# Fitting a nanobody to a helical face of a DUF86 protein

A helical surface that mixes hydrocarbon with polar and charged groups poses a chemical problem: a binder must cover the greasy patches without stranding their polar neighbors away from water. Here that surface belonged to a DUF86 domain-containing protein from Bacteroidota, and the binder was a nanobody. Nothing was measured experimentally; all structures and binding outcomes were computational predictions.

Target: MADDIKKFLQDILTCVVSIDIHLQNKRDYNLYTSNITIQRTVERELEIIGEAMNRVLLLKPDIEISFARIIVDLRNKVIHAYDAVNNDSIWKIIIKDIPILKAEVEALLKK

Starting nanobody: DVQLVESGGGLVQPGGSLRLSCAASESISSWLVLAWYRQGPGEQRELVAVILIDGKTLYADSVKGRFTISRDNAKNMVYLLMSNLRPEDTAVYYCNRHNETPWGQGTQVTVSS

Predicted structure:
Amino acid sequence: MADDIKKFLQDILTCVVSIDIHLQNKRDYNLYTSNITIQRTVERELEIIGEAMNRVLLLKPDIEISFARIIVDLRNKVIHAYDAVNNDSIWKIIIKDIPILKAEVEALLKK
Amino acid sequence: DVQLVESGGGLVQPGGSLRLSCAASESISSWLVLAWYRQGPGEQRELVAVILIDGKTLYADSVKGRFTISRDNAKNMVYLLMSNLRPEDTAVYYCNRHNETPWGQGTQVTVSS
Repeated sequence: MADDIKKFLQDILTCVVSIDIHLQNKRDYNLYTSNITIQRTVERELEIIGEAMNRVLLLKPDIEISFARIIVDLRNKVIHAYDAVNNDSIWKIIIKDIPILKAEVEALLKK
Repeated sequence: DVQLVESGGGLVQPGGSLRLSCAASESISSWLVLAWYRQGPGEQRELVAVILIDGKTLYADSVKGRFTISRDNAKNMVYLLMSNLRPEDTAVYYCNRHNETPWGQGTQVTVSS
């Protein structure tokens, strides 16, 4: 694996772990929606994930990561203030997509 | 199956220090994530410190500046140095690879005035 791709995959894993730390390893929607600091942190981590994924896709467009384009598009939506990203959409990504991304990134880094 | 055995807990006064240890039954040098969790009475397990394979560390805000995670790949050990302990740090502490089963028995830390 090229060193640049490995670095970006490691950055993604770091962000996934950071999301879990800030959510206190809890699947608690009320905690997330009632705490603006947690919301800002999660949004920033998703932005970094999207940027790192975009760089991976530029280097290896056929990489085996589910929904890679969707994650990049989320980053674009988080950057644009005009399209408000609601907590329900972010929460679905945290609960459904992030665990899949974690597993796929870990499998690639073990190769 | 990989076993993780936590130790080093005990009763300590506020402001005190403890060093927790976690022994793995196999080499940890290729493990991407190693972490310490804690679980207080009636609470869910909270992720408190992480060390990644590249040496980067992450801490929960509640412990940042007081706790230090480290790993010794040669000894297959993970450590948590806890300083300036507070009553709210009272919990069973676990090490893990990041929410992977099985979990160890944990080690009890009690901070009591």

Residues are numbered sequentially along each chain, not by an antibody scheme. The target offered nonpolar Leu13, Val17 and Ile21 among polar Gln10, Thr14, Ser18 and Asp20. A loop contributed Asn25, and another helical stretch ran from Lys102 to Lys110. Every replacement was made in the binder, starting from the running best.

## Variant 1: positions 52, 58 and 99

Asparagine in place of Leu52, methionine in place of Leu58 and leucine in place of Asn99 left predicted affinity far lower. The CDR2 leucines had covered target Thr14, Val17 and Ser18, while Asn99 in CDR3 had hydrogen-bonded to target Asn25. No reliable complex emerged, so blame could not be divided.

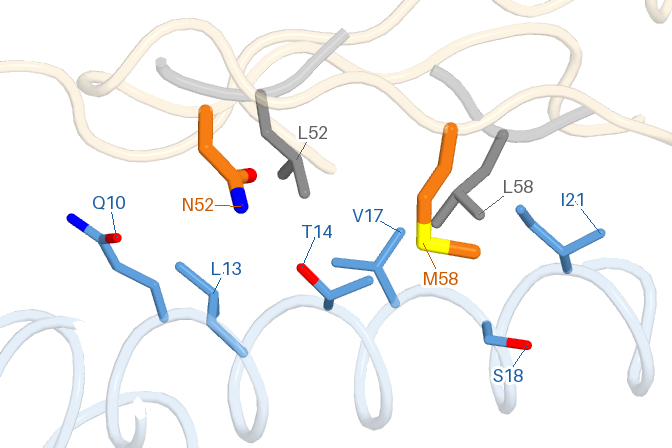
Asparagine and methionine in place of Leu52 and Leu58 near target Thr14, Val17 and Ser18, with old side chains gray, new ones orange and target residues blue. In every panel, a dashed line is a polar contact in that particular model; only those that persist from model to model count as bonds in the text.

## Variant 2: positions 32 and 100

Isoleucine in place of Leu32, with asparagine in place of Glu100, made modelled binding much weaker. Leu32 in CDR1 had nestled against target Leu13, Glu106, Leu109 and Lys110. Neutralizing Glu100 should have eased repulsion from target Glu106, yet the binder found no dependable placement. Isoleucine's earlier branching may have fitted poorly.

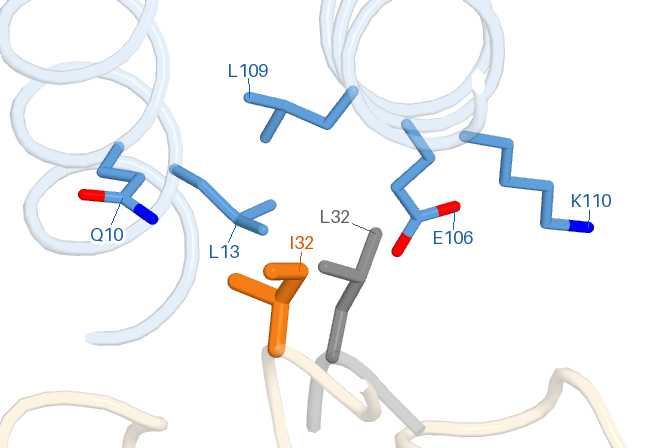
Isoleucine in place of Leu32 near target Leu13, Glu106, Leu109 and Lys110.

## Variant 3: positions 52 and 59

With phenylalanine in place of Leu52 and tryptophan in place of Tyr59, the prediction looked like a large improvement. Leucine had reached only target Thr14, whereas the ring spanned Leu13, Thr14 and Val17. Trp59, like the tyrosine, merely grazed target Ile21. Binder Leu58 also gained Ile21, although framework contacts with target Asp20 and Gln24 lapsed. The ring's broader coverage was the likelier cause, and both replacements were carried forward.

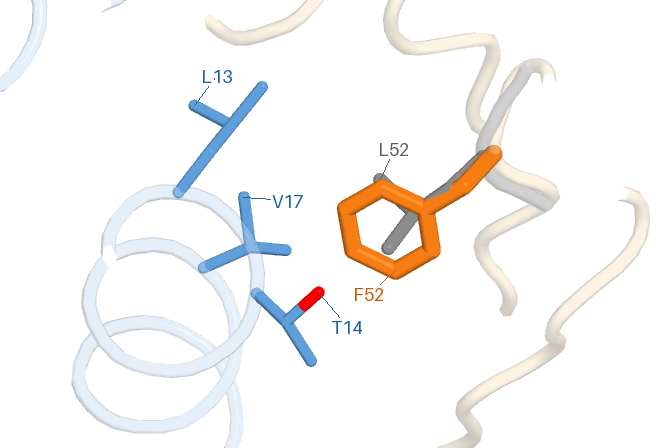
Phenylalanine in place of Leu52 beside target Leu13, Thr14 and Val17.

## Variant 4: positions 33 and 99

When leucine was introduced in place of both Val33 and Asn99, expected binding weakened sharply. Val33 had rested on target Leu13, and no clear arrangement survived. As in variant 1, position 99 lost the amide that bonded to target Asn25, a plausible shared cause.

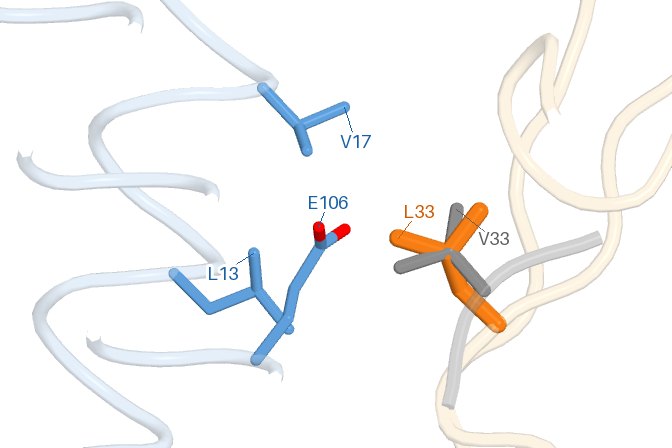
Leucine in place of Val33 near target Leu13, Val17 and Glu106.

## Variant 5: position 99

With threonine in place of Asn99, the modelled complex formed far less readily. The hydrogen bond to target Asn25 vanished, and threonine only brushed target Lys102 and Glu106. Binder Glu100 no longer crowded Glu106, but that did not compensate. Polarity alone seemed insufficient without asparagine's reach and geometry.

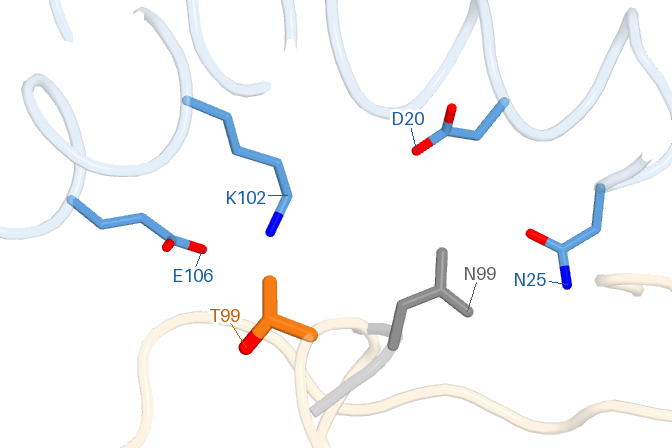
Threonine in place of Asn99 among target Asp20, Asn25, Lys102 and Glu106.

## Variant 6: positions 32 and 52

Phenylalanine in place of Leu32, with leucine in place of Phe52, was predicted to bind much more weakly than the running best. Phe32 met target Gln10 and Leu13 but abandoned Glu106, Leu109 and Lys110, while Leu52 retreated to Thr14 alone. Binder Leu58 also lost target Ser18 and Ile21. A new salt bridge from binder Glu100 to target Lys110 apparently could not repay the lost packing.

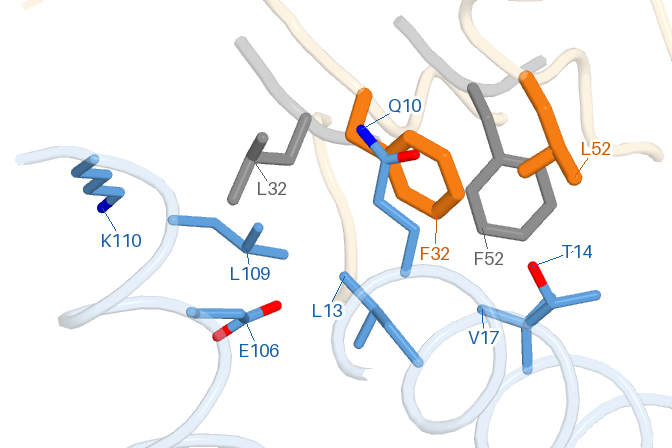
Phenylalanine in place of Leu32 and leucine in place of Phe52 near target Leu13, Thr14, Val17 and Leu109.

## Variant 7: position 52

The model suggested that isoleucine in place of Phe52 left affinity lower. Isoleucine lost target Leu13 and only skimmed Thr14 and Val17, though binder Leu47 and Val50 gained contacts. This lone replacement implied that the ring's breadth mattered beyond its hydrophobicity.

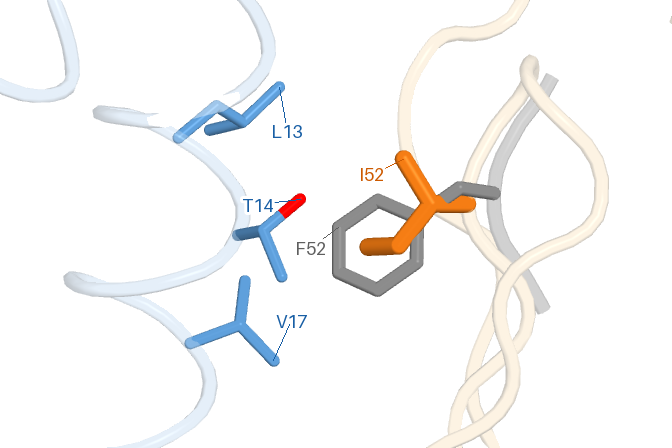
Isoleucine in place of Phe52 beside target Leu13, Thr14 and Val17.

## Variant 8: position 29

Alanine in place of Ser29 made predicted binding essentially no different. Neither side chain at this CDR1 position engaged the target steadily. Binder Val50 picked up target Ile21 without evident benefit, and the running best stood.

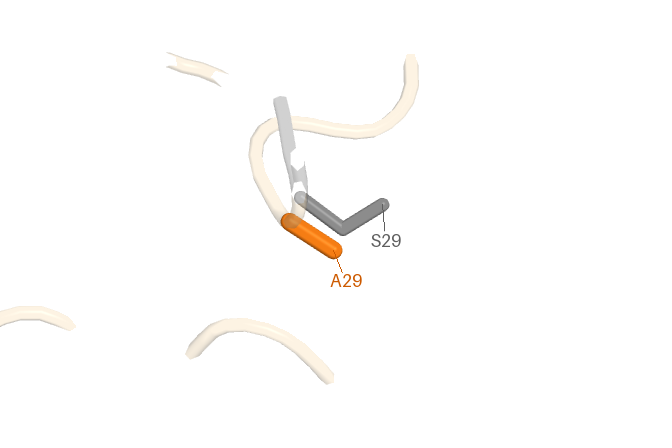
Alanine in place of Ser29, with no target residue close enough to draw.

## Variant 9: positions 29, 33 and 101

Alanine in place of Ser29, isoleucine in place of Val33 and glutamate in place of Thr101 together looked like an improvement in the model. Ile33 lay against target Leu13 as valine had, while positions 29 and 101 still made no lasting contact. Isoleucine's extra carbon may have filled space, but the contacts did not explain the gain. All three were carried forward.

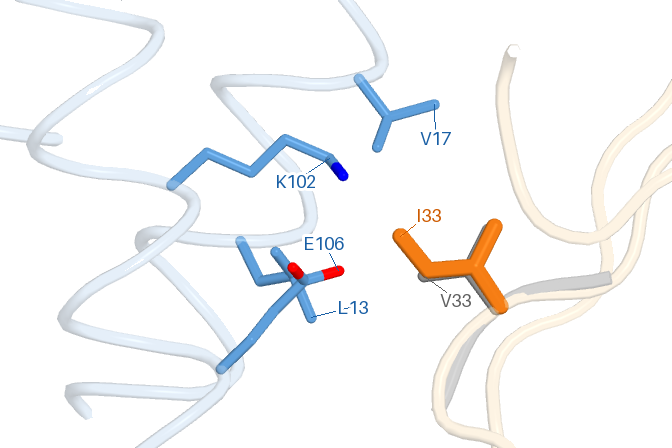
Isoleucine in place of Val33 near target Leu13, Val17, Lys102 and Glu106.

## Variant 10: positions 52, 56 and 58

When the binder received leucine in place of Phe52, arginine in place of Lys56 and phenylalanine in place of Leu58, predicted binding fell steeply. Lys56 had formed a salt bridge with target Asp11, and Leu58 had lain along Thr14, Val17, Ser18 and Ile21. Despite retaining the charge and an aromatic ring within CDR2, the variant could not be placed convincingly.

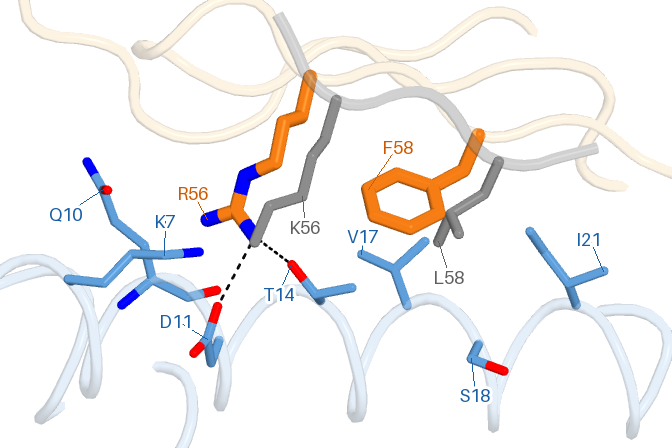
Arginine in place of Lys56 and phenylalanine in place of Leu58 near target Asp11, Thr14, Val17 and Ile21.

## Variant 11: positions 52, 56 and 58

With leucine in place of Phe52, proline in place of Lys56 and glycine in place of Leu58, the computed complex formed much less readily. Its geometry was unresolved. Losing the ring, the charge and the leucine side chain probably stripped away much of CDR2's grip, and proline and glycine may also have disturbed its backbone.

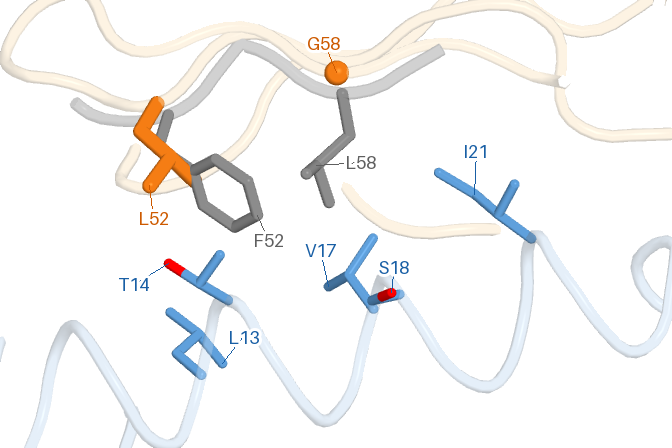
Leucine in place of Phe52 and glycine in place of Leu58, laid onto the earlier design's pose beside target Leu13, Thr14, Val17 and Ile21.

## Variant 12: positions 32, 52 and 54

Methionine in place of Leu32, valine in place of Phe52 and asparagine in place of Asp54 gave far weaker expected binding than the running best. Asp54 had leaned on target Gln10, and no trustworthy interface remained. Valine was presumably too short to span target Leu13 to Val17, though any of the replacements could have contributed.

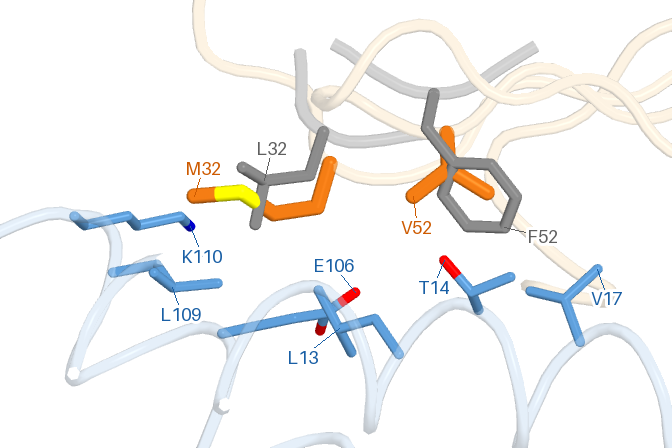
Methionine in place of Leu32 and valine in place of Phe52 near target Leu13, Thr14, Val17 and Leu109.

## Variant 13: positions 50 and 53

Isoleucine in place of Val50 and glutamate in place of Ile53 left modelled affinity much lower. Ile50 kept target Val17 and added Ile21, while Glu53 gave up only a faint touch on Gln10. These small shifts in CDR2 did not account for so large a loss.

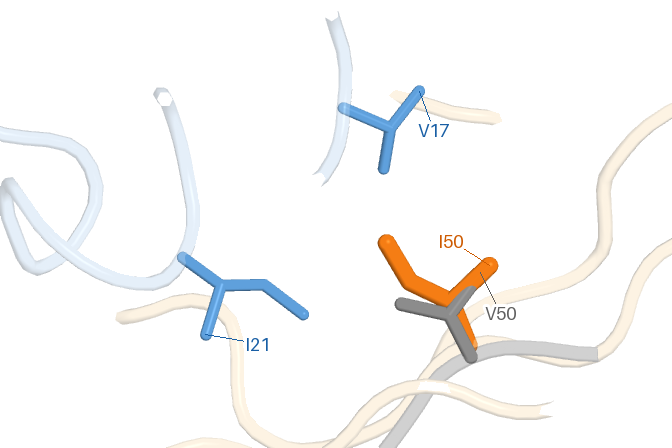
Isoleucine in place of Val50 beside target Val17 and Ile21.

## Variant 14: positions 33, 52 and 54

Tyrosine in place of Ile33, histidine in place of Phe52 and tyrosine in place of Asp54 made predicted binding far weaker. The binder had no settled position. Tyr33 may have crowded target Leu13, and histidine offered a smaller, more polar ring to a largely nonpolar patch, but neither effect was isolated.

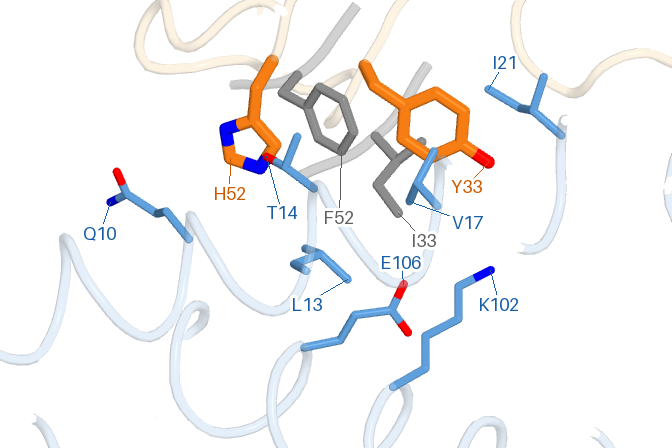
Tyrosine in place of Ile33 and histidine in place of Phe52 near target Leu13, Thr14 and Val17.

## Variant 15: position 54

Tyrosine in place of Asp54, on its own, looked like an improvement in the prediction. It kept the packing against target Gln10 and added hydrogen bonds to the Gln10 backbone and to Thr14. A ring tipped with a hydroxyl seemed to suit this polar edge, and it was carried forward. Variant 14 had contained the same tyrosine, so that loss probably came from its companions.

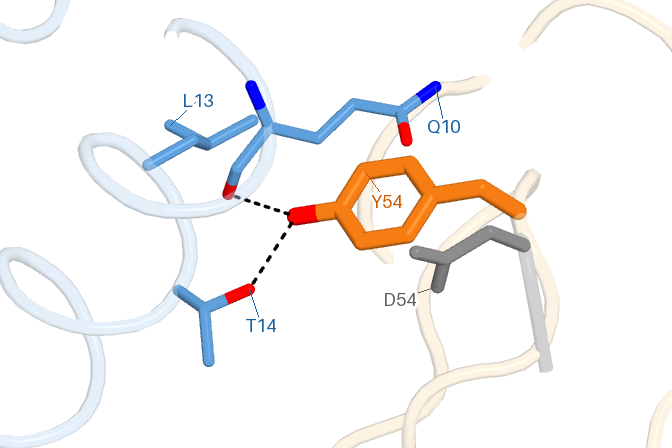
Tyrosine in place of Asp54 beside target Gln10, Leu13 and Thr14.

## Variant 16: position 50

When tryptophan was introduced in place of Val50, computed binding weakened greatly. Valine had sat against target Val17, amid the interface, and no credible complex formed without it. The bulky indole probably lacked room.

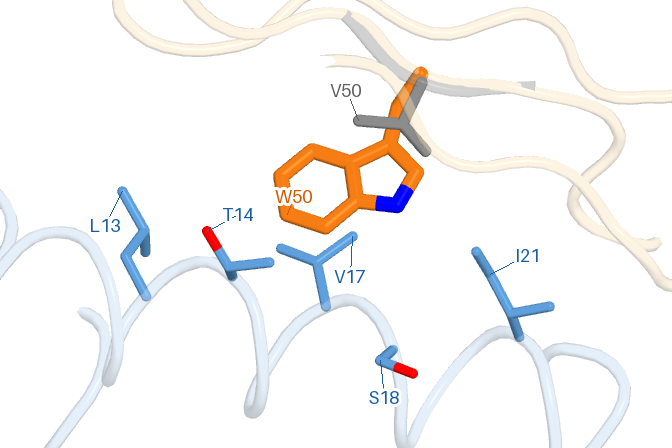
Tryptophan in place of Val50, laid onto the earlier design's pose near target Thr14, Val17 and Ile21.

## Variant 17: positions 58 and 98

With lysine in place of Leu58 and tyrosine in place of His98, the predicted complex formed far less readily. Lys58 kept only target Ile21, leaving Thr14, Val17 and Ser18. Tyr98 in CDR3 retained histidine's packing and its hydrogen bond to target Asp20, but lost the one to Lys102. Binder Asn99 also let go of target Asn25, and binder Leu32 of Leu13. A charge on the nonpolar stripe and a disturbed CDR3 could both have contributed.

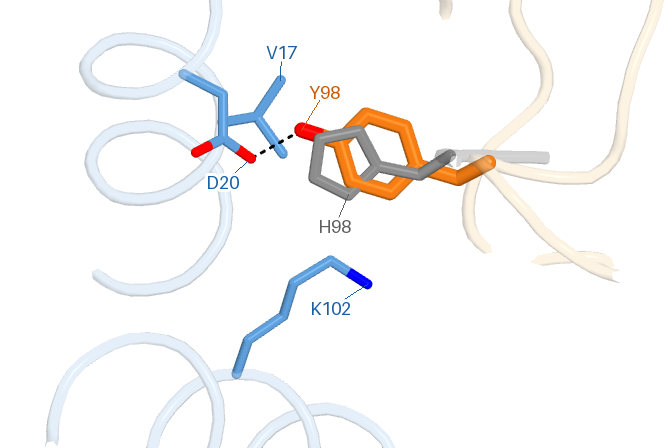
Tyrosine in place of His98 beside target Val17, Asp20 and Lys102.

## The overall best and what this target wants

Variant 15 was the overall best, with a confidently modelled interface and far stronger predicted binding than the start. It carried Ala29, Ile33, Phe52, Tyr54, Trp59 and Glu101.

Final nanobody: DVQLVESGGGLVQPGGSLRLSCAASESIASWLILAWYRQGPGEQRELVAVIFIYGKTLWADSVKGRFTISRDNAKNMVYLLMSNLRPEDTAVYYCNRHNEEPWGQGTQVTVSS

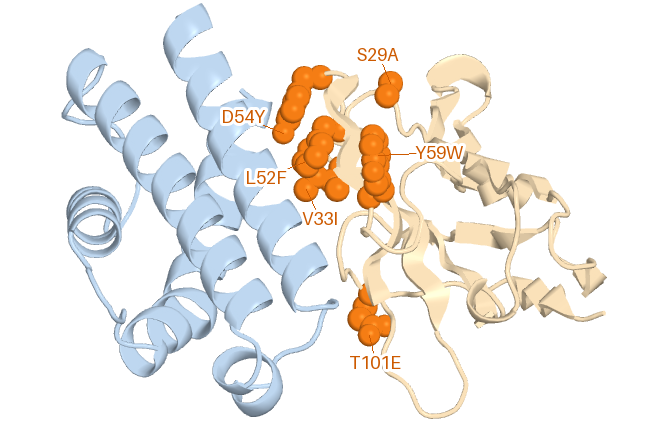
The final complex, with the target pale blue, the binder pale orange and side chains that differ from the start as orange spheres.

The predictions favored fitted nonpolar cover over target Leu13, Thr14, Val17 and Ile21. On the binder, that meant a broad phenylalanine ring at 52, compact valine at 50, isoleucine at 33, and leucines at 47 and 58. Leu32 extended that cover to target Leu109. The preferences at 32, 33 and 58 rested on combined replacements, and position 47 was never varied.

Around the rim, they favored well-placed hydrogen bonds: binder Tyr54 to target Gln10 and Thr14, His98 to Asp20 and Lys102, and both Asn99 and the Arg45 backbone to Asn25. The clearest things to avoid were a smaller aliphatic side chain at 52, great bulk at 50 and loss of the amide at 99.